Minibinder variants against a Devosiaceae histidine kinase

The target was a histidine kinase from Devosiaceae, possibly a single domain of it.

Target sequence: MKPVTLPHPLYVQARGHLEQAIAVLSREPDAAPLIRLLDEAIDIAIELAHLPPSDITILRLTPSDEVRDKTGQE

Starting binder sequence: SNDRIKKVVELFEAVLANEGEISSEDLYNIVSGSKNTVEAVLKEADRRDPRRRAVLAEQLAIAKEAEALAKQGRMEEVFPLLAKFVDVYKNN

In silico complex, binder last:
């Protein structure tokens, strides 16, 4: 079996829209602070699209905010 | 900028590895988002670099065709286009 997993499709779509917003603004000098925030949002969207199961980042968390059940420990 | 296209290639490689598991809706979202990324990269590309712009334009044309087919639910016709997109990247 291949270990490659599909990225989360909605974050991929959202990234595309964020990329387009930057392209619209790319030659506007006054947009730099907004573009910087959009770049940060893109980084987050990519990270969420590719987020692996929480096997190594599992803090000793209570059950309230994690998916650390048996599926995350493979 | 090449990093942004490389990530699209990696995404398409993941899709190709999972052809039997992807839904039509998920394929469309992945292809449409990726097409928008490629188009944005081309819009930002240096006008004085015609070779890079030509490669991006070819990749954009492939992605647009794949998006249109994915929107129609014609998944089996989409996968060869994703492979072609990847080949264009690897040959340039």
């Amino acid at each position: 079996m291949k270990p490659v997993t599909l990225p989360h499709p909605l974050y991929v779509q959202a990234r595309g829209h964020l990329e387009q917003a930057i392209a619209v603004l790319s030659r506007e000098p006054d947009a730099a602070p907004l573009i910087r925030l959009l770049d940060e949002a893109i980084d987050i969207a990519i990270e969420l699209a590719h987020l692996p199961p929480s096997d190594i980042t599992i803090l000793r968390l209570t059950p309230s905010d994690e998916v650390r059940d048996k599926t995350g420990q493979e | 900028s090449n990093d942004r296209i490389k990530k699209v290639v990696e995404l398409f490689e993941a899709v190709l590895a999972n052809e039997g598991e992807i839904s039509s809706e998920d394929l469309y979202n992945i292809v449409s988002g990726s097409k928008n990324t490629v188009e944005a990269v081309l819009k930002e590309a240096d006008r004085r670099d015609p070779r890079r712009r030509a490669v991006l334009a070819e990749q954009l044309a492939i992605a647009k065709e794949a998006e249109a087919l994915a929107k129609q639910g014609r998944m089996e016709e989409v996968f060869p286009l994703l492979a072609k997109f990847v080949d264009v990247y690897k040959n340039n």

All structures and effects on binding described here were computed, and however reasonable they look, none was measured.

Variant 1. E39R, in helix 2 of the binder, was predicted to impair binding. It reversed a charge, but neither sequence could be placed reliably on the target, so no contact explained the result. The starting design remained the template, meaning the best design so far, on which the next substitution was made.

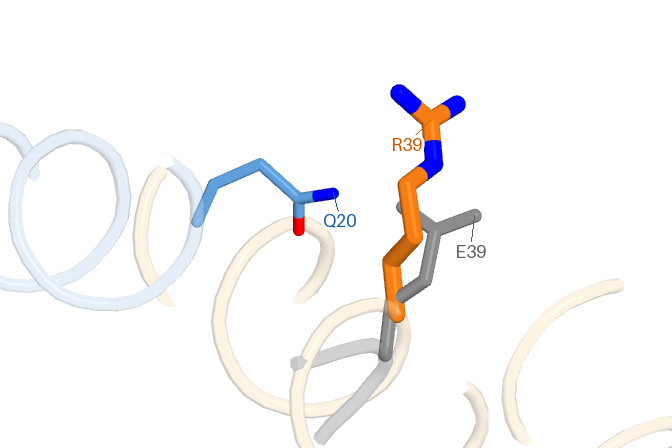
E39R and target Q20, with the old side chain in gray, the new one in orange and the target in blue. Dashes in these pictures mark polar contacts in a single prediction; the description keeps to bonds found in a majority of the models.

Variant 2. G33Q, also in helix 2, was predicted to impair binding. Glutamine added a long polar side chain where glycine had none. With the binder's position uncertain both before and after, the cause was unclear, and G33 stayed.

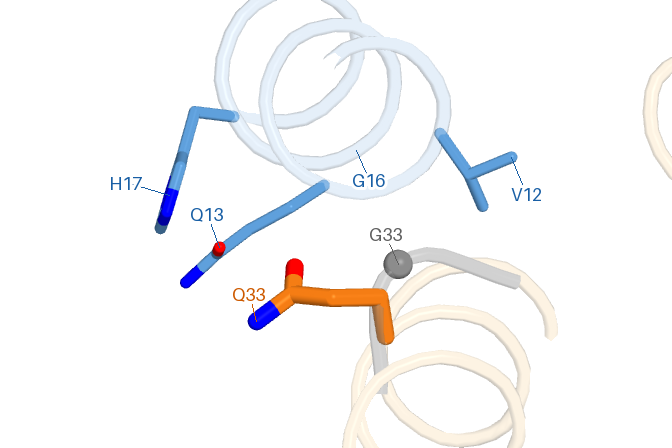
G33Q with target V12, Q13, G16 and H17.

Variant 3. D26M left predicted binding about the same. Exchanging an acid in helix 2 for a flexible hydrophobic residue still gave no dependable placement on the target, and the template was unchanged.

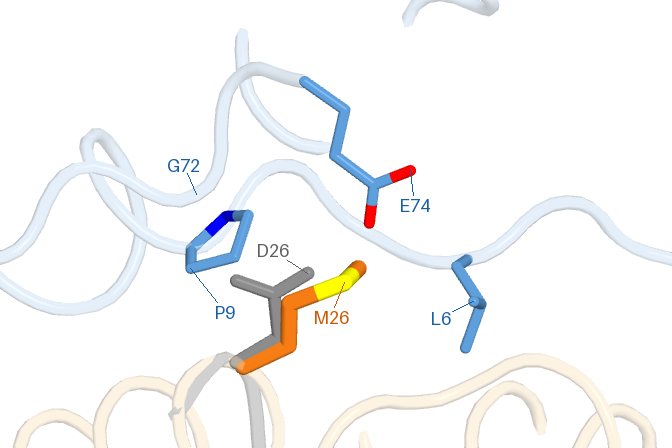
D26M with target L6, P9, G72 and E74, the old binder overlaid on the new pose.

Variant 4. N29T was predicted to improve binding greatly. The binder now took up a well-defined position, with T29 in helix 2 resting against target P9 and Q13. Threonine has a methyl group that asparagine lacks, which may have suited the nonpolar proline ring while its hydroxyl remained compatible with the polar glutamine. This variant became the template.

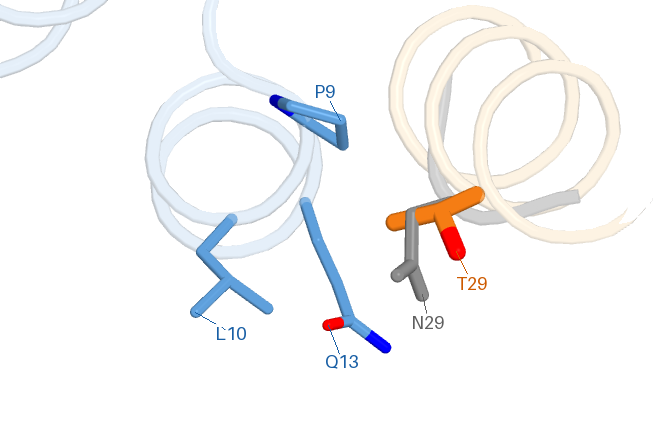
N29T with target P9, L10 and Q13.

Variant 5. D26L was predicted to impair binding severely. D26 had lain against target P9, and with leucine the complex was no longer modelled reliably. Leucine would ordinarily suit a proline surface, so that contact did not explain the loss. Aspartate was retained.

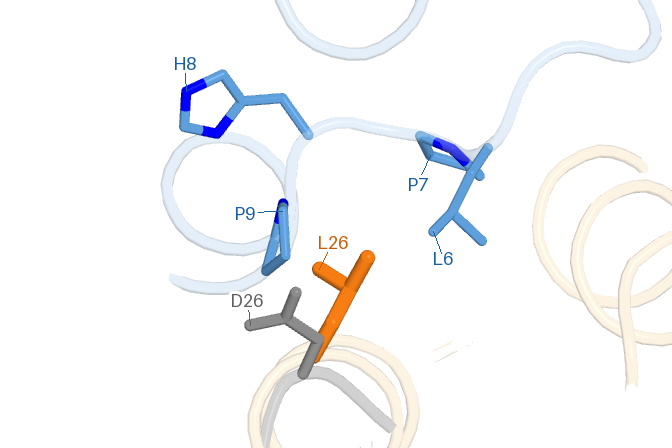
D26L overlaid on the earlier pose, with target L6, P7, H8 and P9.

Variant 6. For K43F, in helix 2, the prediction was impaired binding. Lysine had hydrogen-bonded to target Q20 and touched target A23. Phenylalanine kept the A23 contact and reached target R27 but could not form the hydrogen bond, while binder N36 came against Q20. The ring may have been an awkward fit on this largely polar surface, and it was not adopted.

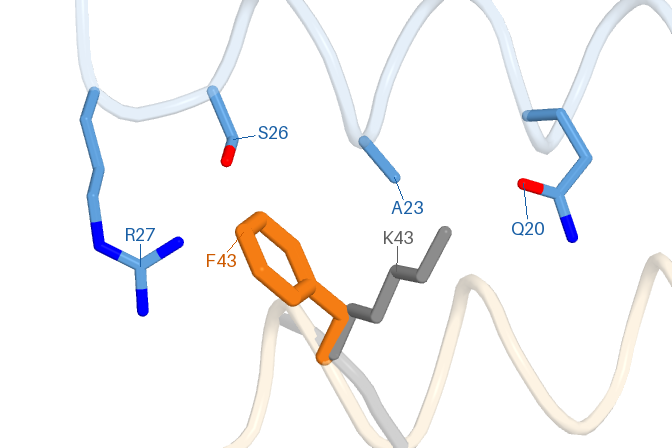
K43F with target Q20, A23, S26 and R27.

Variant 7. E44I was predicted to improve binding. In helix 2, E44 had touched target A23 while holding its negative charge close to that of target E19. Isoleucine preserved the A23 contact without the charge, probably relieving repulsion and giving the alanine a nonpolar partner. The substitution joined N29T in the template.

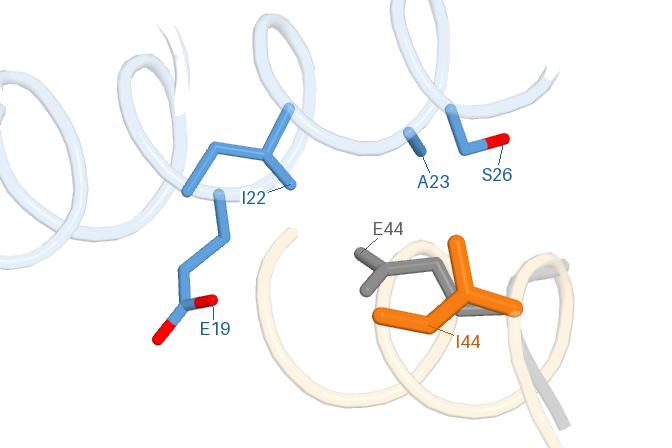
E44I with target E19, I22, A23 and S26.

Variant 8. With E39P, predicted binding was sharply impaired. E39 had formed a hydrogen bond to target Q20, whereas the proline variant had no trustworthy placement. Proline cannot make that side-chain bond and lacks the backbone NH that a helix relies on, so it may also have distorted helix 2. E39 was kept.

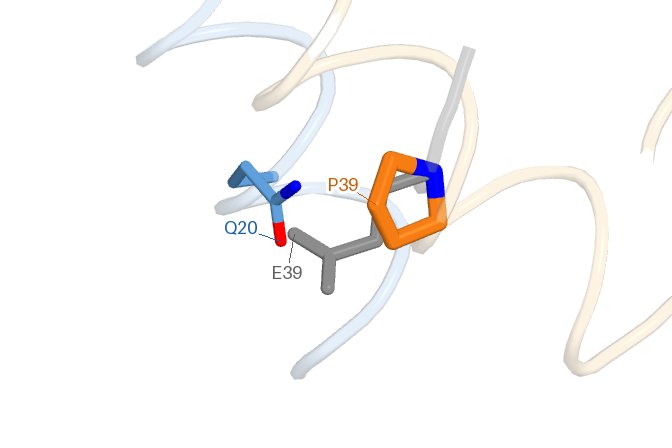
E39P overlaid on the earlier pose, with target Q20.

Variant 9. K7Y, in helix 1, was predicted to impair binding. Both lysine and tyrosine leaned on target I46, so the contacts offered no clear reason. Lysine's flexibility or positive charge may have mattered, and it stayed in the template.

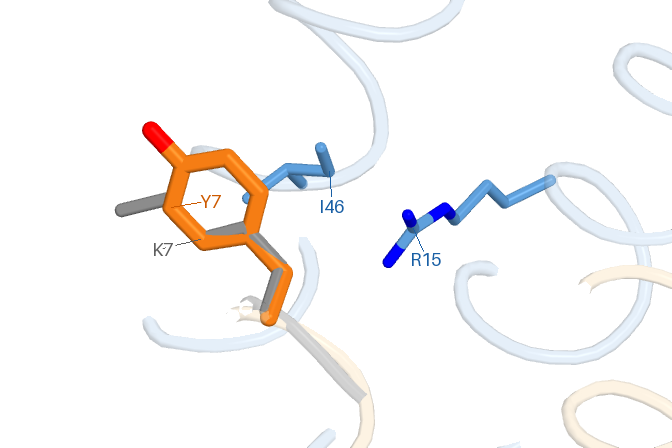
K7Y with target R15 and I46.

Variant 10. K7I likewise was predicted to impair binding. Isoleucine still met target I46 and also reached target R15 and H50, but binder A14 lost its contact with target P7. As with tyrosine, a stiffer, uncharged side chain seemed a poor replacement for lysine, even though it touched more of the target. The variant was set aside.

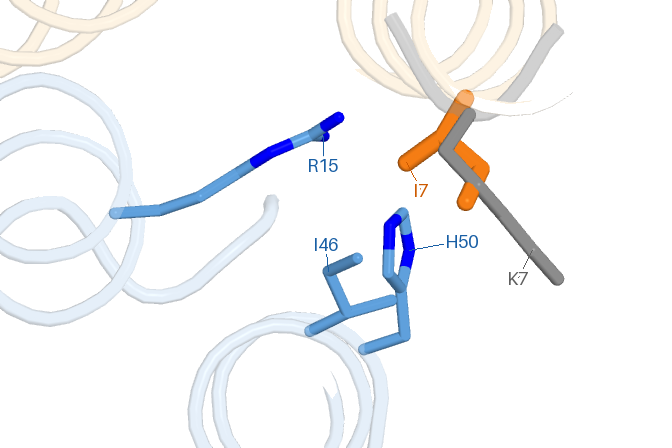
K7I with target R15, I46 and H50.

Variant 11. S34L was predicted to impair binding strongly. Serine, in helix 2, had only grazed target V12, while leucine sat against it. Such a hydrophobic pairing looks attractive, but the added bulk may have kept the helix from seating closely. S34 was retained.

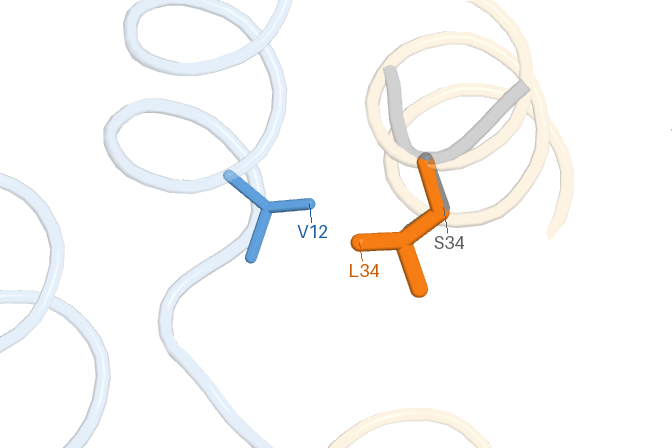
S34L with target V12.

Variant 12. For G33L, the prediction was a large impairment of binding. Glycine had lightly brushed target V12, Q13 and G16, and with leucine the binder's position became uncertain. The helices probably approached too closely here to admit a large side chain, which would also fit the G33Q result. The template kept glycine.

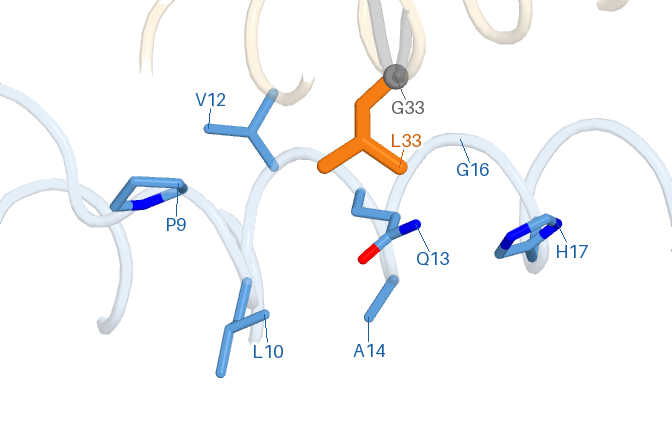
G33L overlaid on the earlier pose, with nearby target residues including V12, Q13 and G16.

Variant 13. K43T made no appreciable difference to predicted binding. Threonine stayed against target A23 and gave up the hydrogen bond to target Q20, which binder N36 now touched. K43F had shown the same exchange, suggesting that its penalty came from the ring more than from the missing bond. With no clear gain, K43 remained.

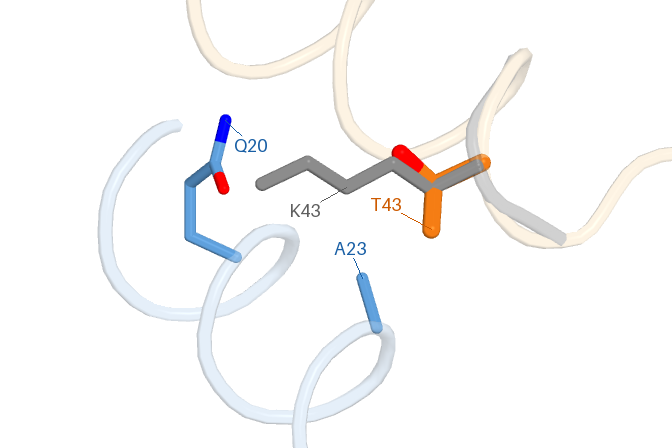
K43T with target Q20 and A23.

Variant 14. K43W was predicted to impair binding greatly. Lysine's contacts with target Q20 and A23 disappeared, tryptophan found no consistent partner, and the binder moved on the target. Together with the phenylalanine and threonine variants, this suggested that aromatic bulk was poorly tolerated here. The substitution was dropped.

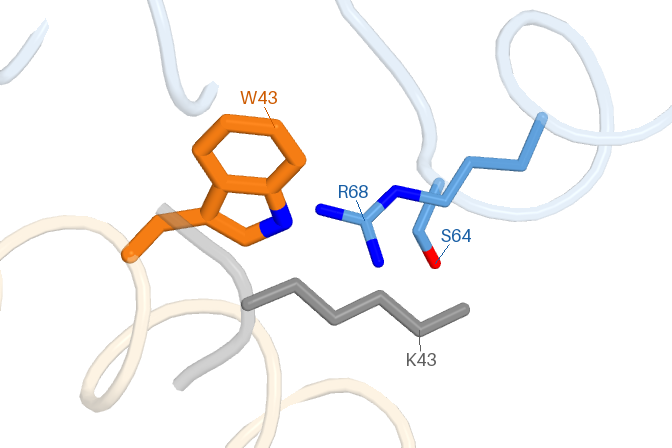
K43W with target S64 and R68, the old binder overlaid on the new pose.

Variant 15. With T37Y, in helix 2, binding was predicted to be severely impaired. Threonine had rested on target E19, and the tyrosine variant could not be positioned with confidence. One helical turn from G33 and S34, this site may have been similarly short of room. T37 stayed.

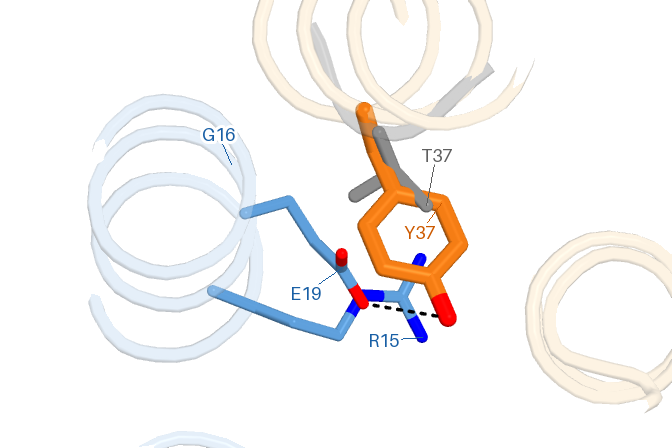
T37Y with target R15, G16 and E19.

Variant 16. L11D, in helix 1, was predicted to improve binding. Leucine had touched target P7, V12 and H50. Aspartate kept the P7 contact, let go of V12 and hydrogen-bonded to H50. Nearby, binder V15 gained a contact with target L6, and binder A14 lost its own with P7. A short polar partner apparently suited the histidine better than a hydrophobic one, and the substitution entered the template.

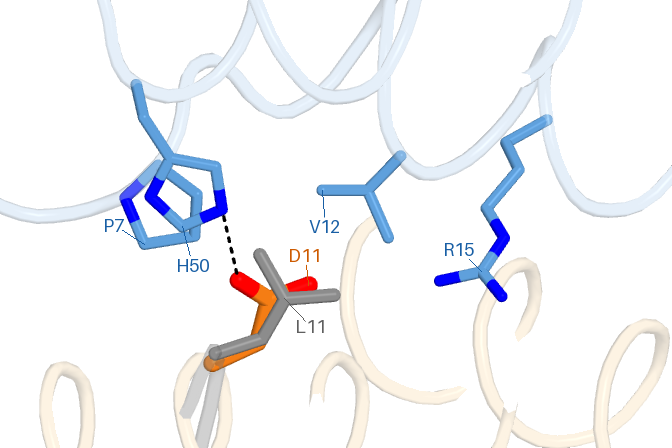
L11D with target P7, V12, R15 and H50.

Variant 17. S34K was predicted to impair binding heavily. Serine had just skimmed target V12, and lysine left the binder without a reliable placement. Since hydrophobic leucine and charged lysine both fared badly, size was the likeliest shared cause. Serine again stayed.

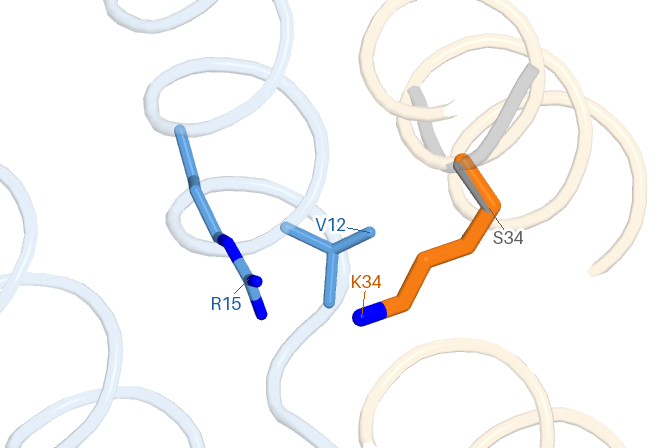
S34K with target V12 and R15.

Variant 18. D11M brought a large predicted impairment of binding. Methionine lay against target P7, V12 and H50, much as leucine had, but the hydrogen bond to H50 was gone, and binder V15 moved from target L6 to P7. This supported the inference that the polar interaction was worth more here than broader hydrophobic contact. D11 was kept.

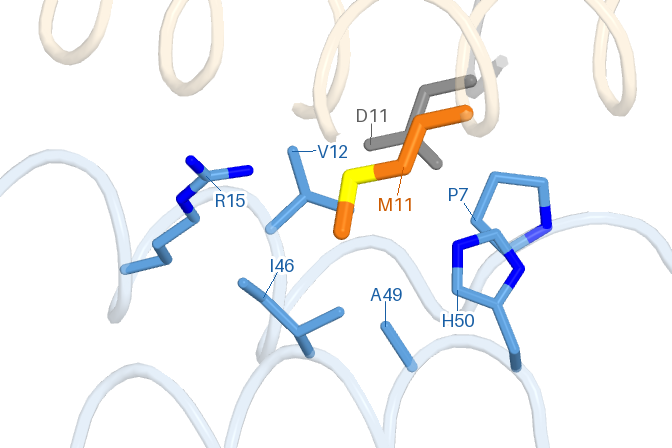
D11M with nearby target residues including P7, V12 and H50.

The best design overall was variant 16, carrying L11D/N29T/E44I. It was predicted to bind far better than the starting design, and its interface was modelled with confidence.

Final binder sequence: SNDRIKKVVEDFEAVLANEGEISSEDLYTIVSGSKNTVEAVLKIADRRDPRRRAVLAEQLAIAKEAEALAKQGRMEEVFPLLAKFVDVYKNN

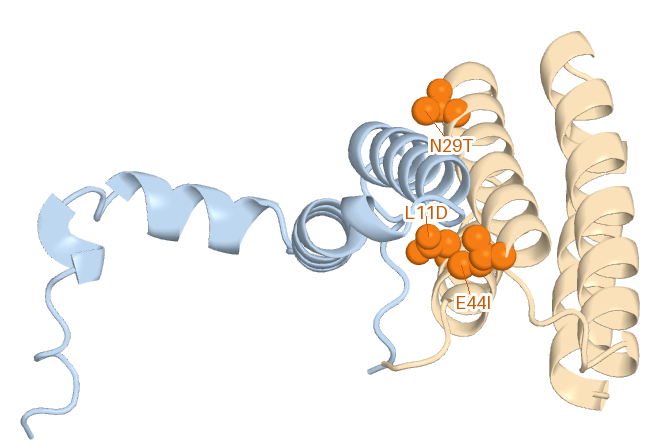
The whole final complex, with the target in pale blue, the binder in pale orange and the side chains changed by L11D/N29T/E44I as orange spheres.

Overall, the predictions favored a binder that laid helix 2 along the target helix from P9 to A23. Threonine was preferred to asparagine at binder position 29, against target P9 and Q13, and nonpolar isoleucine to glutamate at 44, beside target A23 and E19. The small residues G33, S34 and T37 were best left in place, as were D26 against target P9 and E39, which hydrogen-bonded to target Q20. Position 43 accepted lysine or threonine. In helix 1, the predictions favored lysine at 7, against target I46, and at 11 an aspartate able to hydrogen-bond to target H50.

Other parts of the modelled interface were never varied, so their preferences remained untested. Binder R4 formed salt bridges with target E19 and D39. Binder V15, A17, N18 and I22 held the target loop at V4 and L6, binder I30 covered target P7, P9 and V12, and binder N36 and A40 met the target around G16, E19 and Q20.

The predictions argued against large side chains at binder positions 33, 34 and 37, aromatic rings at 43, proline or arginine at 39, leucine at 26, hydrophobic replacements at 7 and 11, and a negative charge at 44, next to target E19.